# Exploring a minibinder against very short patch repair endonuclease

The target is very short patch repair endonuclease from Pseudomonadota: MPDTLSPEQRSARMALIRHKNTKPEHTVRRILHKLGYRFRLHANLPGKPDIVFSKRRMVIFVHGCFWHSHAAPSCTKARIPKSNQAYWVPKLRRNTERDMNNITQLESEGWQVMTVWECQLQQPDLAERLRVFLGPQRL

The starting binder: MSNLEKFKAKFKVLLIYIKEKDDKGAYDIAEKMLLVINEIDPEHLVEFDNLVEKEQFEEAAKLAKEIIEKQEKLAQ

All structures and binding outcomes here are predictions from modeled complexes, not measurements.

## Around target H19 and W88

Problem: Binder Y17 (helix 1) touches target L16, H19 and K20, hydrogen bonding to H19, while binder L34 (helix 2) meets target W67. Would Y to M at position 17 with L to T at position 34 change predicted binding?

Solution: Yes, it is predicted to be weaker than the starting baseline. M17 only grazes target L16, and T34 target Y87 and W88. Both replacements probably fill their spaces poorly.

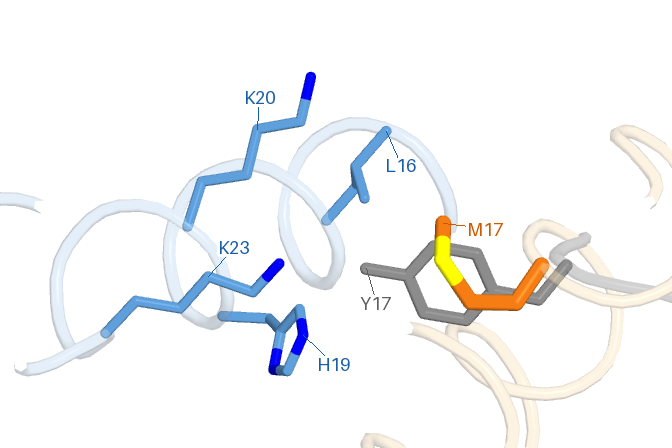
Y to M at position 17 near target L16, H19, K20 and K23, with the old side chain gray, the new orange and the target blue. Here and below, any dashes link polar atoms that lie close in one sampled model; the discussion ignores those that don't recur across predictions.

Problem: Binder N38 (helix 2) hydrogen bonds to target S83, N84 and W88, and binder E53 (helix 3) forms a salt bridge with target K91. Is weaker binding expected from N to R at position 38 plus E to W at position 53?

Solution: Yes, weaker binding is predicted. R38 rests against target P81 and W88, and W53 against target R94, N95 and R98, apparently without making up for the lost polar bonds.

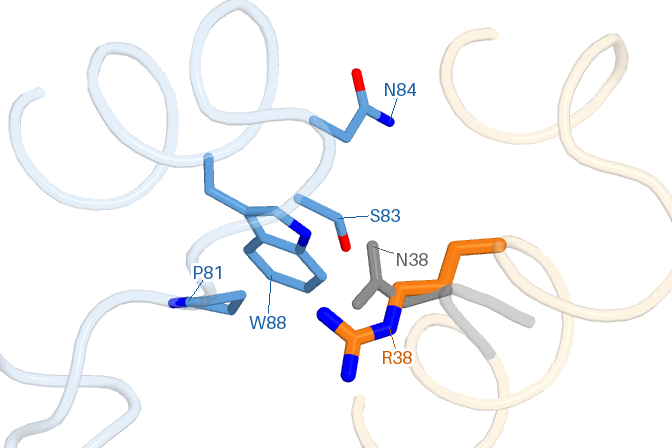
N to R at position 38 near target P81, S83, N84 and W88.

Problem: Binder Y17 bonds to target H19, and binder L34 touches target W67. Do Y to I at position 17 and L to M at position 34 improve the binder?

Solution: It appears not; predicted binding worsens. M34 keeps target W67, but I17 reaches only target L16. Losing tyrosine's ring and hydroxyl may matter, though neither variant isolates this.

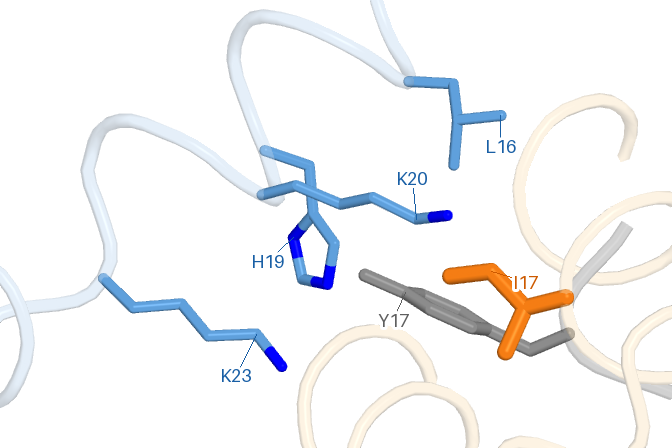
Y to I at position 17 near target L16, H19, K20 and K23.

## Along the target's N-terminal helix

Problem: Binder K12 (helix 1) touches target A12, while binder G25 (helix 2) has no lasting contact. Is the variant with K to L at position 12 and G to D at position 25 expected to bind worse?

Solution: No, it is predicted to bind better, and both mutations enter the baseline. L12 adds target E8. D25 touches target H19 and takes over a salt bridge with target K23 from binder D28, which now hydrogen bonds to H19. This rearrangement may help, but the mutations' contributions are not separated.

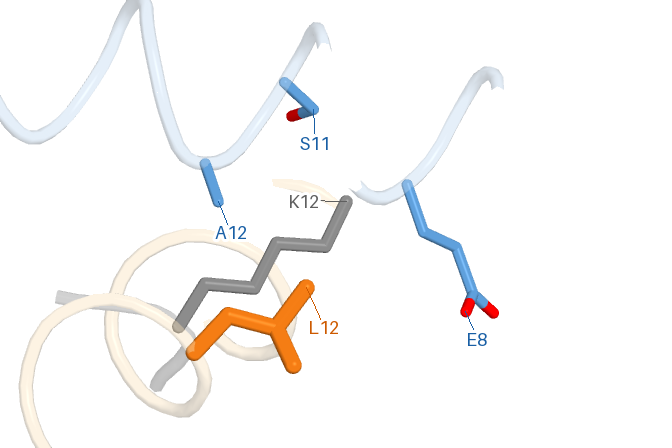
K to L at position 12 near target E8, S11 and A12.

Problem: Binder A9 (helix 1) now touches target S11. Would A to Y at position 9 change predicted binding?

Solution: No, the prediction is essentially unchanged, so the baseline stays. Y9 still meets only target S11, suggesting the ring finds little to grip.

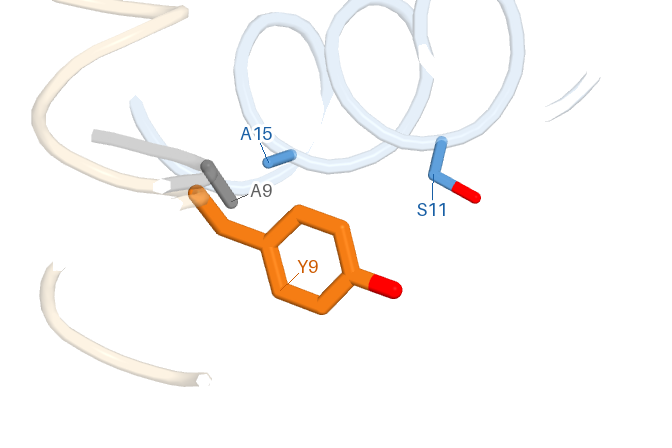
A to Y at position 9 near target S11 and A15.

## Target K91 and the tryptophans

Problem: Binder E53 pairs with target K91. Would weaker binding be expected from E to Q at position 53?

Solution: Yes, much weaker binding is predicted, and the variant cannot be placed reliably on the target. Glutamine has glutamate's shape without its charge, so the salt bridge probably matters.

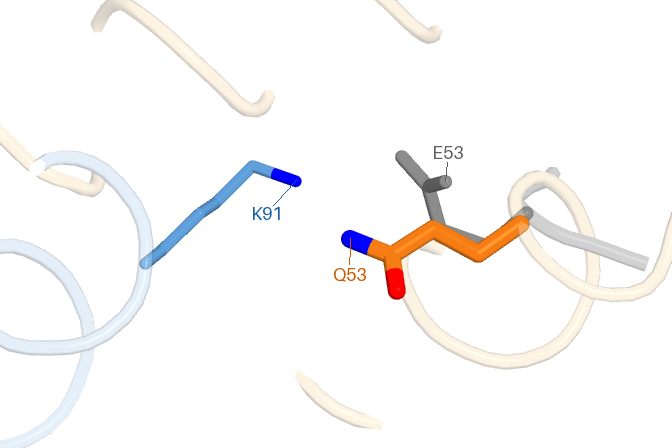
E to Q at position 53 near target K91, overlaid on the baseline's pose.

Problem: Binder E31 (helix 2) lies against target W67, and binder N38 bonds to target S83, N84 and W88. Is E to K at position 31 plus N to F at position 38 an improvement?

Solution: It appears not; predicted binding falls sharply. K31 keeps target W67. F38 touches target P81, S83, N84 and W88 but cannot replace the hydrogen bonds. That loss, or a positive charge near target K91, could be responsible.

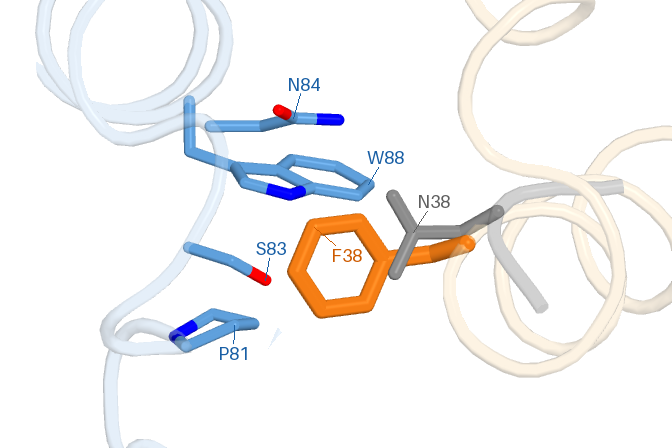
N to F at position 38 near target P81, S83, N84 and W88.

Problem: Binder E31 touches target W67. Is the variant with E to L at position 31 expected to bind worse?

Solution: No, it is predicted to bind about the same, and the baseline stays. L31 also rests against target W67, so the charge seems dispensable here.

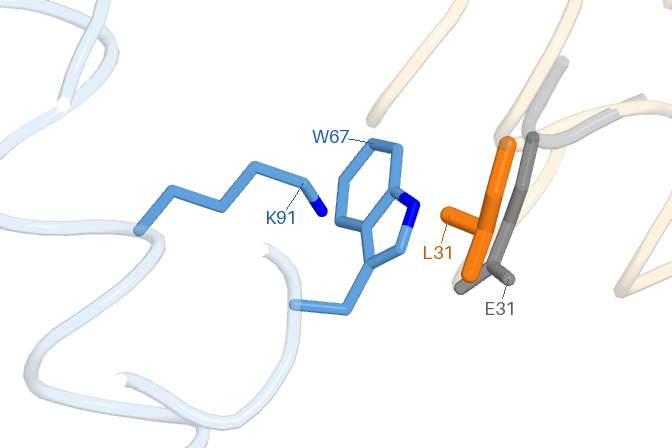
E to L at position 31 near target W67 and K91.

Problem: With binder E31 still beside target W67, would E to Q at position 31 change predicted binding?

Solution: Yes, it is predicted to be stronger, and Q31 joins the baseline. It keeps target W67 and hydrogen bonds to target K91, while binder L34 shifts from W67 to W88. Since leucine brings no gain, the amide's bond is a likelier explanation than charge removal alone.

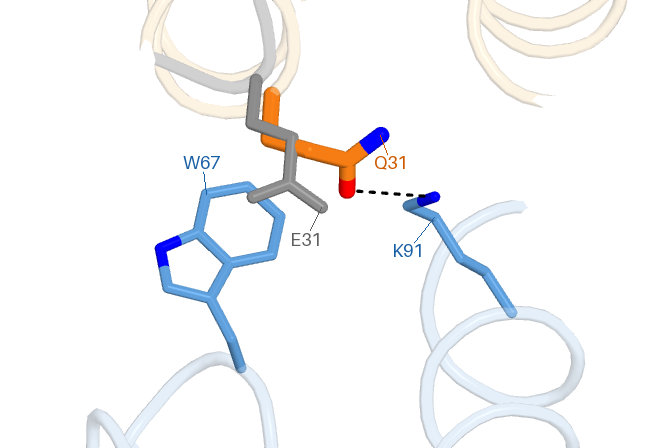
E to Q at position 31 near target W67 and K91.

Problem: Binder N38 hydrogen bonds to target S83, N84 and W88. Is weaker binding expected from N to L at position 38?

Solution: Yes, far weaker binding is predicted. L38 touches target N84 and W88 without those bonds, and binder L34 and L45 lose contacts. Leucine is similar in size, so asparagine's polar amide is probably what counts.

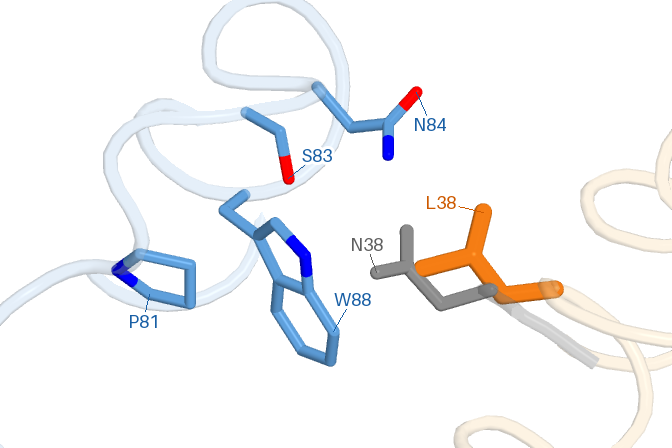
N to L at position 38 near target P81, S83, N84 and W88.

## Binder helices 1 and 2

Problem: Binder V13 (helix 1) nestles against target A15 and L16. Does V to Y at position 13 improve the binder?

Solution: It appears not; predicted binding worsens. Y13 meets target A12 and L16, while binder Y17 loses its hold on target H19. The bulky ring likely disturbs its neighbor's fit.

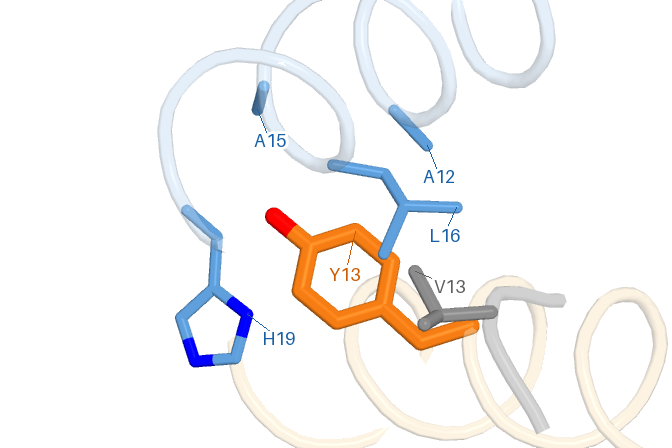
V to Y at position 13 near target A12, A15, L16 and H19.

Problem: Binder L12 touches target E8 and A12, and binder L34 target W88. Is the variant with L to V at position 12 and L to M at position 34 expected to bind worse?

Solution: Yes, it is predicted to bind much worse. V12 keeps only target A12. M34 moves to target W67 and K91, and binder Q31 loses its bond to K91, perhaps through crowding. Either mutation could contribute.

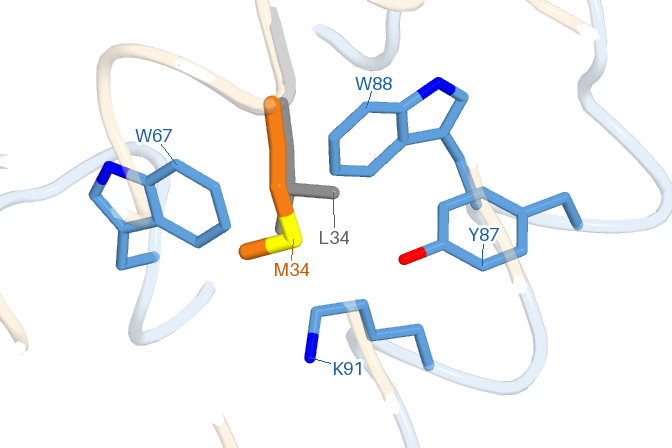
L to M at position 34 near target W67, Y87, W88 and K91.

Problem: On helix 2, binder I29 touches target H19, and binder L35 sits among target F66, W67 and W88. Would I to R at position 29 with L to V at position 35 change predicted binding?

Solution: Yes, it is predicted to be far weaker, with no dependable binding arrangement. Valine may underfill the aromatic cluster, or arginine may not suit the basic surface around target H19.

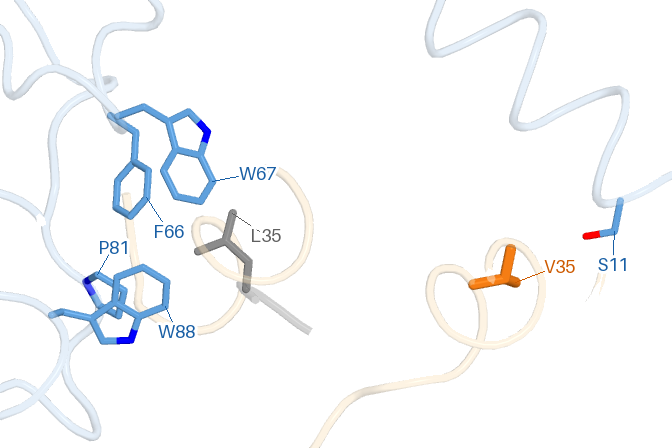
L to V at position 35 near target F66, W67 and W88, overlaid on the baseline's pose.

Problem: Binder L34 touches target W88, and binder N38 bonds to target S83, N84 and W88. Would weaker binding be expected from L to F at position 34 plus N to K at position 38?

Solution: Yes, much weaker binding is predicted, and the complex's geometry becomes uncertain. Losing asparagine could be enough, though the larger F34 may also interfere.

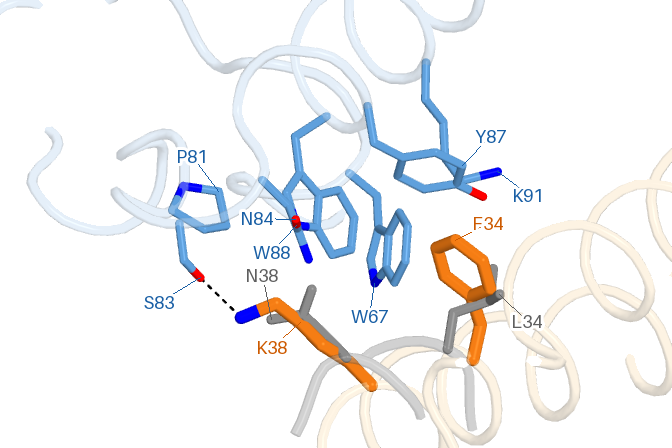
L to F at position 34 and N to K at position 38 near target W67, S83, N84 and W88.

Problem: Binder L12 meets target E8 and A12. Is L to N at position 12 an improvement?

Solution: It appears not; predicted binding holds level, and leucine stays. N12 touches only target A12, so the E8 contact seems expendable. This hints that D25 drives the earlier paired gain.

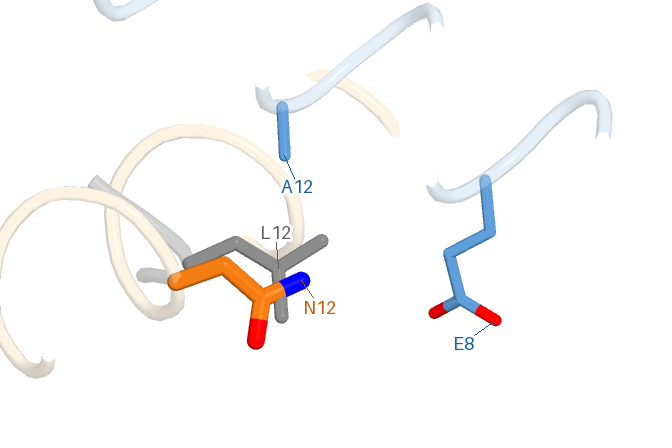
L to N at position 12 near target E8 and A12.

## Beside target N84

Problem: Binder P42 (helix 3) just brushes target N84. Is the variant with P to F at position 42 expected to bind worse?

Solution: Yes, it is predicted to bind worse. F42 reaches target N84 and Y87, but binder L34 loses target W88 and binder L45 loses target N84. The ring may displace useful contacts.

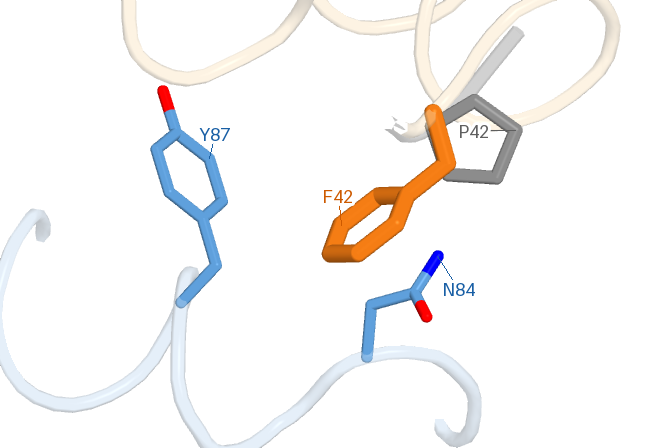
P to F at position 42 near target N84 and Y87.

## What the target wants

The best design carries L12, D25 and Q31, and is predicted to bind far better than the start: MSNLEKFKAKFLVLLIYIKEKDDKDAYDIAQKMLLVINEIDPEHLVEFDNLVEKEQFEEAAKLAKEIIEKQEKLAQ

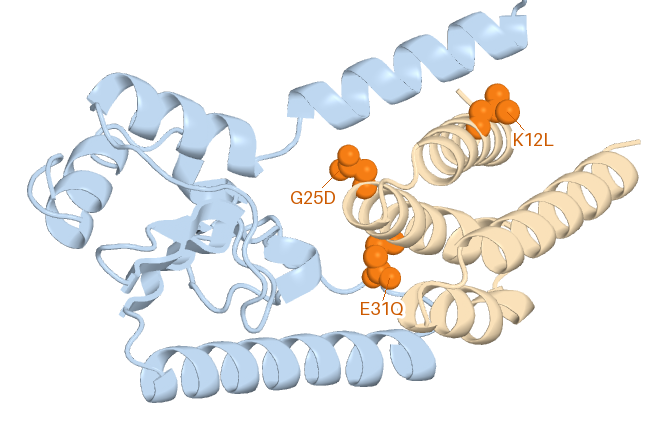
The final complex, with the target pale blue, the binder pale orange and the changed side chains as orange spheres.

The predictions most clearly favor three polar binder residues: N38 bonding to target S83, N84 and W88, negatively charged E53 pairing with target K91 and R98, and Q31 touching target W67 while bonding to K91. Binder D49 also pairs with K91, though it is never varied.

Along the target's N-terminal helix, they favor a compact binder V13 and, on evidence from paired mutations, Y17 and I29 against target H19 and an acidic D25 by target K23. Similar evidence supports binder leucines 34 and 35 against the target's aromatic rings. Binder positions 9 and 12 look more forgiving.

The predictions argue against removing the binder's amide at 38 or its charge at 53, and against bulky rings at 13 or 42, where new contacts come at the expense of existing ones.